# Editing a nanobody against ribosomal protein uS15

The target is uS15, a protein of the small ribosomal subunit, and the binder is a nanobody, a single antibody domain that recognizes targets mainly through its CDR loops.

Target sequence: MSITAERKQELITEYATKAGDTGSPEVQVAVLSERISNLTNHFKSHKKDNHSRRGLLKMVSQRRRLLDYLKEVNHSRYQVLIEKLGLRR

Starting nanobody: DVQLVESGGGLVQPGGSLRLSCAASGDILIRYNMGWYRQAPGKQRELVATIYLNGNTRYADSVKGRFTISRDNAKNTVYLQMNSLRPEDTAVYYCNANRRRIYRKPENYWGQGTLVTVSS

The site spans a helix near the target's N terminus, including E10, T13 and E14, a second helix bearing S33, E34 and S37, and the C-terminal stretch from E83 to R88, where a helix gives way to a loop. At the start, the nanobody's CDR2 and N33 of CDR1 face the first helix, while CDR3 mainly meets the other two regions. Numbering runs sequentially along each chain rather than following an antibody scheme.

Every structure and every effect on binding described here comes from computation, not experiment. Each candidate carries one edit and is compared with the current lead, initially the starting nanobody.

## N to A at position 54

Changing N to A at position 54 appears strongly detrimental to predicted binding. The binder's N54, in CDR2, hydrogen-bonds to the backbone of target T13, E14 and A16, where the first helix ends. Alanine's methyl group cannot make these bonds, which probably explains the loss, although the candidate cannot be placed reliably on the target. The lead keeps N54.

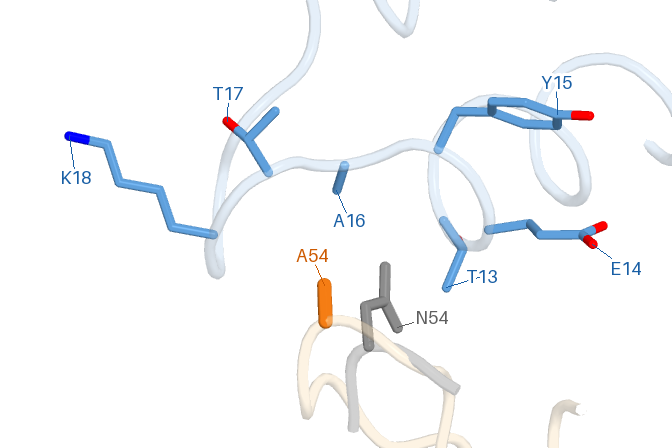
N to A at position 54 near target T13, E14 and A16, with the old side chain gray, the new one orange and target residues blue. Only one of the repeated predictions is pictured each time, with dashes for its possible hydrogen bonds; the text follows the consensus of the predictions, so the two can differ.

## I to K at position 102

With I to K at position 102, predicted engagement of the target wanes sharply. In CDR3, I102 rests against target S33, E34 and L85, and its backbone hydrogen-bonds to that of L85. Lysine might seem a good partner for E34, but the model finds no dependable arrangement for this candidate. A flexible, charged chain may be costly to bury beside a leucine. The edit is discarded.

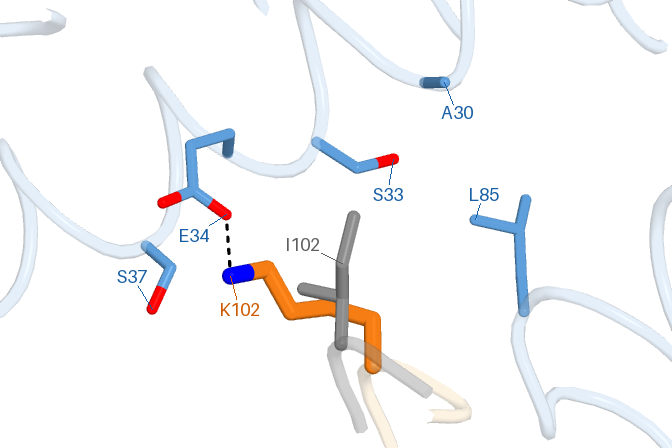
I to K at position 102, with target S33, E34 and L85.

## Y to H at position 52

If Y to H at position 52 is engineered into the binder, the target is expected to find it a much looser partner. The CDR2 residue Y52 lies against target T13 and E14. Histidine is also aromatic, but it is smaller and more polar, and may cover this surface poorly. Its placement is too uncertain to check that idea, and Y52 stays.

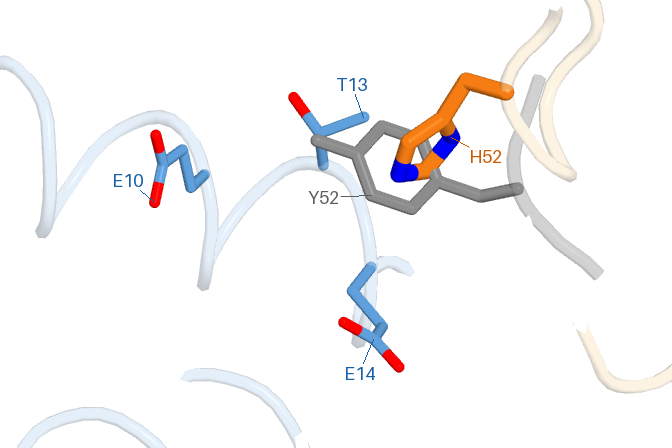
Y to H at position 52, with target E10, T13 and E14.

## I to Y at position 102

Given I to Y at position 102, predicted binding rises. Tyrosine preserves isoleucine's contacts with target S33, E34 and L85, including the backbone bond, while reaching S37 and adding a hydrogen bond to E34. The binder's neighboring Y103 gives up its contact with S33. A broad ring with a polar tip plausibly suits this patch, where a leucine sits beside serines and a carboxylate. This candidate becomes the current lead.

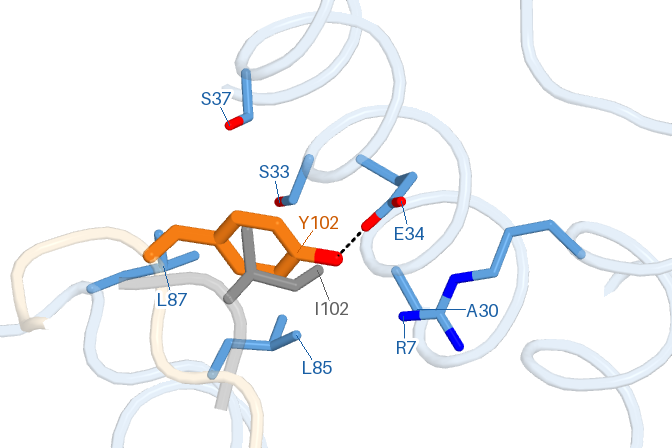
I to Y at position 102, with target S33, E34, S37 and L85.

## Y to F at position 103

Computed against the current lead, Y to F at position 103 is positive for binding. With tyrosine now next door, the binder's Y103 touches target G86, L87 and R89. Phenylalanine keeps G86 and L87, leaves R89, and settles against R63 and L85, recovering a backbone hydrogen bond to L85 that this position had at the start. Removing the hydroxyl may let the residue sit more comfortably beside Y102. The edit is carried forward.

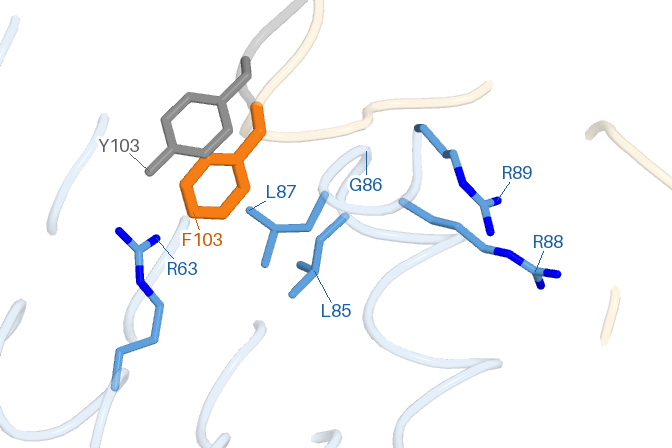
Y to F at position 103, with target R63, L85, G86, L87 and R89.

## F to N at position 103

Changing F to N at position 103 appears beneficial to binding in the model. Asparagine gives up the ring's contacts with target R63, L85 and L87. It touches only G86, to which its backbone hydrogen bond switches from L85.

Elsewhere in the binder, Y102 gains contact with target L85, and R100 is no longer close to the like-charged target R7. R101 loses target K84, however, and R104 loses its bond to the G86 backbone. The contacts do not fully explain the gain, though a smaller residue may let the loop settle around Y102. The current lead now carries Y102 and N103.

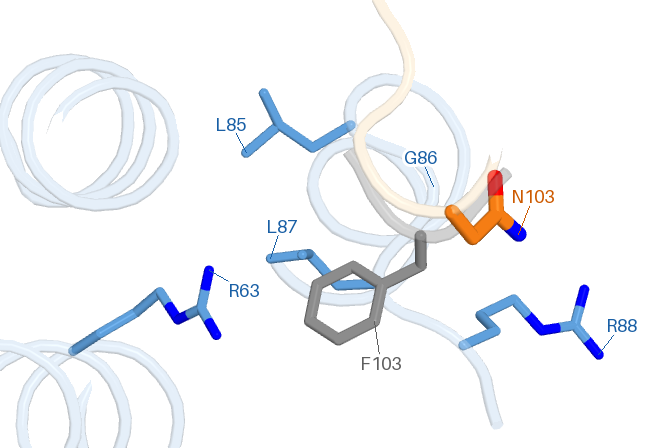
F to N at position 103, with target R63, L85, G86 and L87.

## R to K at position 100

Predicted engagement falls steeply with R to K at position 100. In the current lead, this CDR3 arginine hydrogen-bonds to target S37, whereas lysine holds no lasting contact. The binder's Y102 also leaves target E34 and S37, losing its bond to E34, and meets I36, R63 and L87 instead. Both side chains are positive, so arginine's reach and flat, hydrogen-bonding end probably matter, perhaps by steadying the loop. R100 is retained.

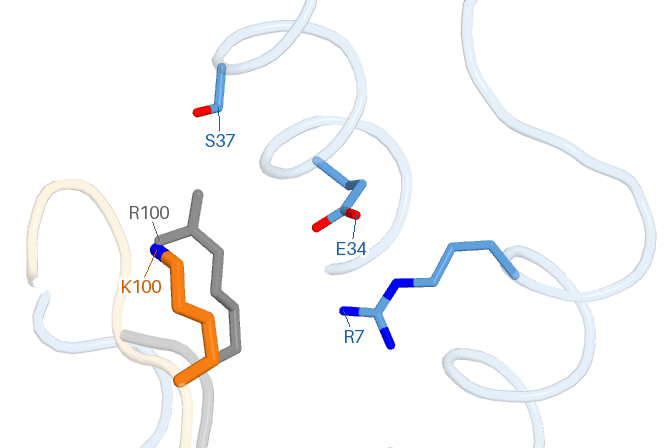
R to K at position 100, with target R7, E34 and S37.

## Y to I at position 102

If Y to I at position 102 is introduced, restoring the original residue, the target is predicted to find the binder a far looser partner. Isoleucine keeps target S33 and L85, along with the backbone bond, and picks up L87, but loses E34 and S37. The binder's N103 also lets go of target G86, and R100 approaches R7 again. This suggests that the benefit of N103 depends on its neighbor. Y102 remains in the lead.

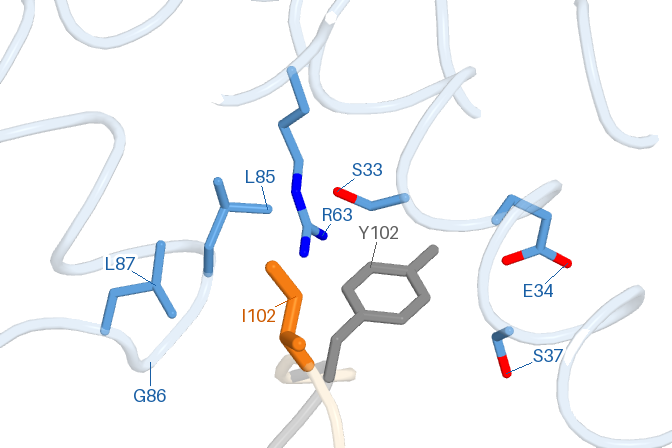
Y to I at position 102, with target S33, E34, S37, L85 and L87.

## Y to W at position 52

Modelled binding drops heavily given Y to W at position 52. Tryptophan offers more aromatic surface than the tyrosine lying on target T13 and E14, yet no trustworthy complex emerges. Its fused rings may be too bulky to fit while the rest of CDR2 maintains its hydrogen bonds. The lead is unchanged.

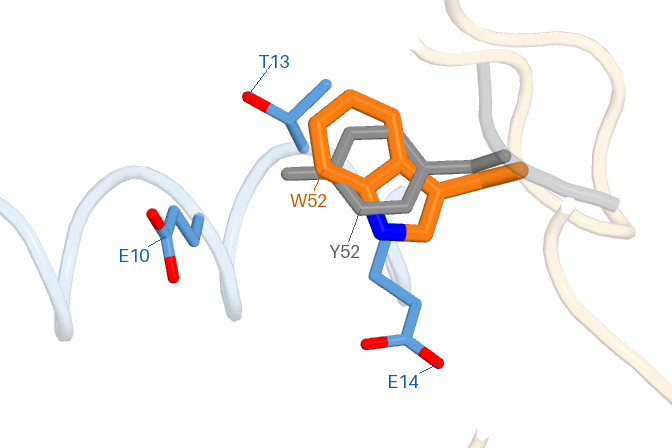
Y to W at position 52, with target E10, T13 and E14.

## Y to M at position 52

Computed against the current lead, Y to M at position 52 is strongly negative for binding. Methionine still touches target T13 and E14, but other binder residues suffer: N54 loses its bond to the T13 backbone, R58 loses target E10, and R101 loses target G86. R100 also moves near target R7. A flexible chain can reach the same residues as a rigid ring, apparently without supporting its neighbors as well. The edit is set aside.

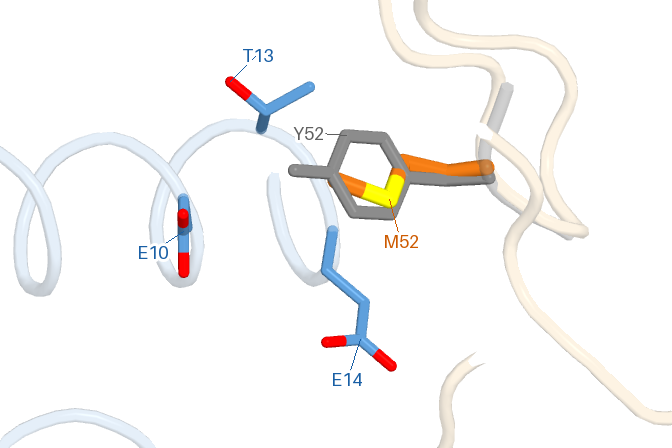
Y to M at position 52, with target E10, T13 and E14.

## Y to G at position 102

Changing Y to G at position 102 appears highly detrimental to predicted binding. Glycine removes the side chain that spans target S33, E34, S37 and L85, and it probably makes CDR3 floppier. It could in principle keep the backbone bond to L85, but the modelled complex is too uncertain to tell. The lead keeps its tyrosine.

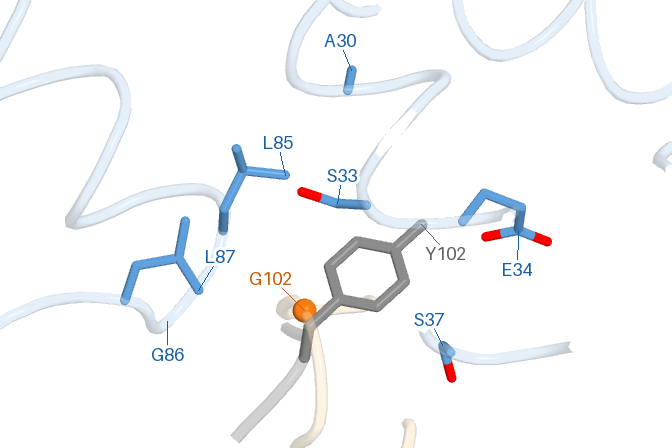
Y to G at position 102, with target S33, E34, S37 and L85.

## Y to F at position 52

With Y to F at position 52, predicted engagement persists essentially unchanged. Phenylalanine covers target T13 and E14 as tyrosine does, and also touches E10. The hydroxyl therefore seems dispensable, with the six-membered ring providing the fit. The binder's R100 comes near target R7 here too, so that proximity alone is unlikely to explain the large losses in other candidates. With no clear gain, Y52 stays.

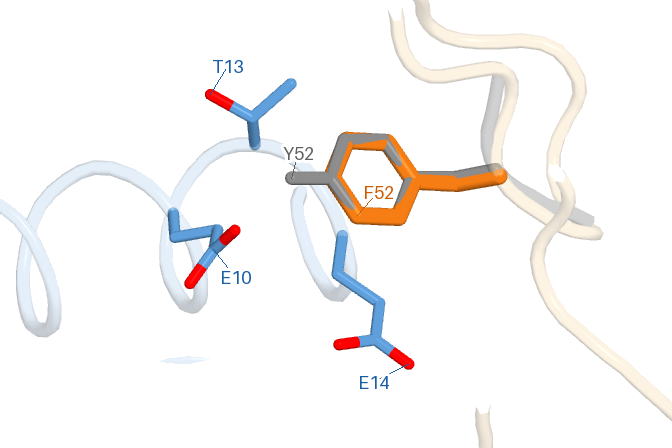
Y to F at position 52, with target E10, T13 and E14.

## R to L at position 101

If R to L at position 101 is built in, the target is expected to find the binder a looser partner. In the current lead, this CDR3 arginine touches target L85 and G86, and its original salt bridge to E83 is already absent. Leucine keeps only G86, while the binder's N103 gains a bond to the G86 backbone and R100 nears target R7. Arginine's longer chain may simply cover the helix end better. R101 is kept.

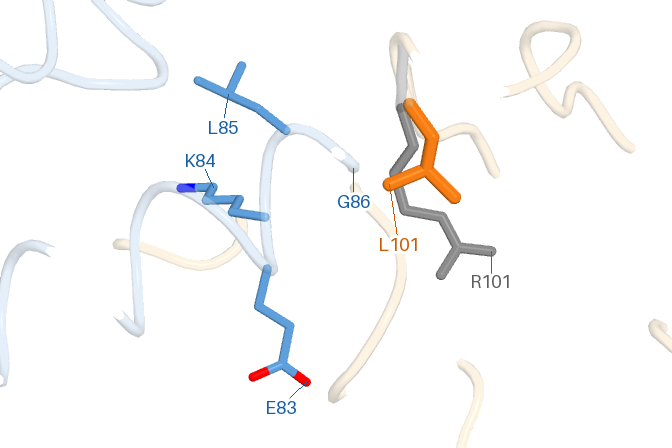
R to L at position 101, with target E83, K84, L85 and G86.

## R to Y at position 58

Given R to Y at position 58, computed binding drops markedly. The binder's R58, in CDR2, lies along target E10 and T13. Tyrosine removes a positive charge from beside an acidic helix face and replaces a flexible chain with a stiff ring. Either change could matter, and the model cannot position this candidate well enough to separate them. The edit is not adopted.

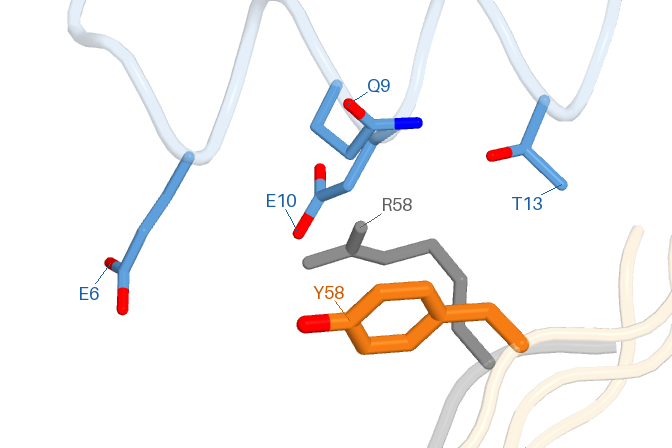
R to Y at position 58, with target Q9, E10 and T13.

## Y to V at position 102

Computed against the current lead, Y to V at position 102 is heavily negative for binding. Valine keeps the backbone bond to target L85 and touches L85 and L87, but loses S33, E34 and S37. The binder's R100 loses its bond to S37 and nears R7, while N103 comes off G86. As with isoleucine, a short branched side chain seems unable to bridge the second helix and the C-terminal stretch as tyrosine does. Y102 stays.

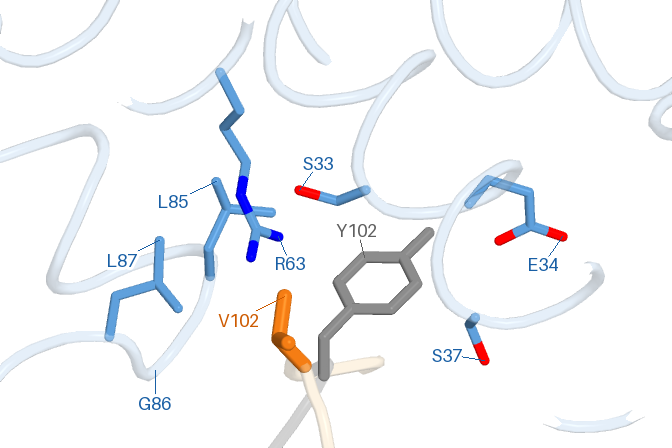
Y to V at position 102, with target S33, E34, S37, L85 and L87.

## Y to D at position 52

Changing Y to D at position 52 appears severely detrimental to modelled binding. Aspartate makes no stable target contact, and the nanobody shifts position. Its N33 loses the bond to target E14, and N54 loses those to the T13 and E14 backbone. The binder's R31 instead forms a salt bridge with target E83, close to the like-charged R88. Losing the ring and bringing a negative charge toward target E10 and E14 probably both contribute. The lead is unchanged.

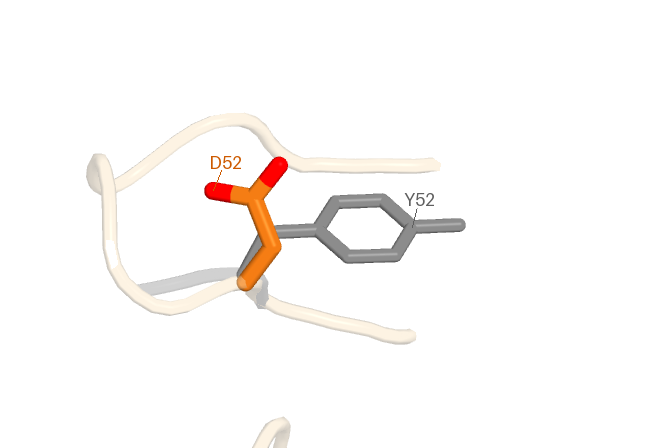
Y to D at position 52, with the old binder laid onto the new pose and no target residue near enough to draw.

## What the target wants from a binder

The best design carries I to Y at position 102 and Y to N at position 103, the latter reached through phenylalanine. It is predicted to bind far better than the starting nanobody, with a confidently modelled interface.

Final nanobody: DVQLVESGGGLVQPGGSLRLSCAASGDILIRYNMGWYRQAPGKQRELVATIYLNGNTRYADSVKGRFTISRDNAKNTVYLQMNSLRPEDTAVYYCNANRRRYNRKPENYWGQGTLVTVSS

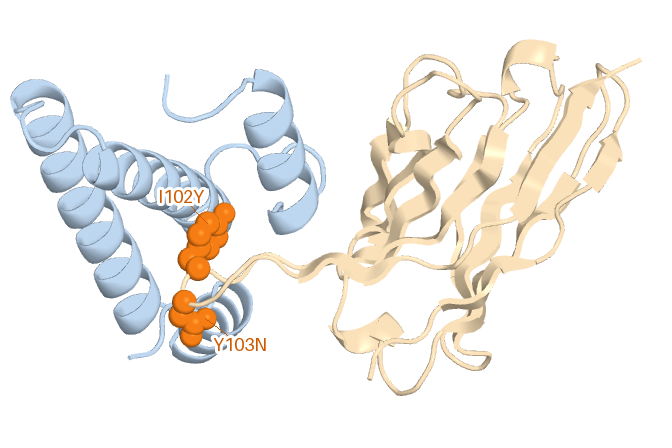
The final complex, with the target pale blue, the binder pale orange and side chains that differ from the start shown as orange spheres.

Along the target's first helix, the predictions favor a six-membered aromatic ring, tyrosine or phenylalanine, at binder position 52. They also favor asparagine at 54 to bond with the backbone at the helix end, and arginine at 58 beside target E10. The binder's N33 and N56 add hydrogen bonds here, though neither is tested by an edit.

In CDR3, the predictions favor tyrosine at 102, bridging target L85 and the second helix while bonding to E34. Around it, they prefer arginine at 100 to reach target S37, arginine at 101 to cover L85 and G86, and a compact asparagine rather than a ring at 103, next to G86.

The predictions argue against bulkier, flexible, more polar or acidic replacements for the ring at 52, and against short or positively charged residues at 102. They also disfavor alanine at 54, tyrosine at 58, leucine at 101 and even the seemingly conservative lysine at 100.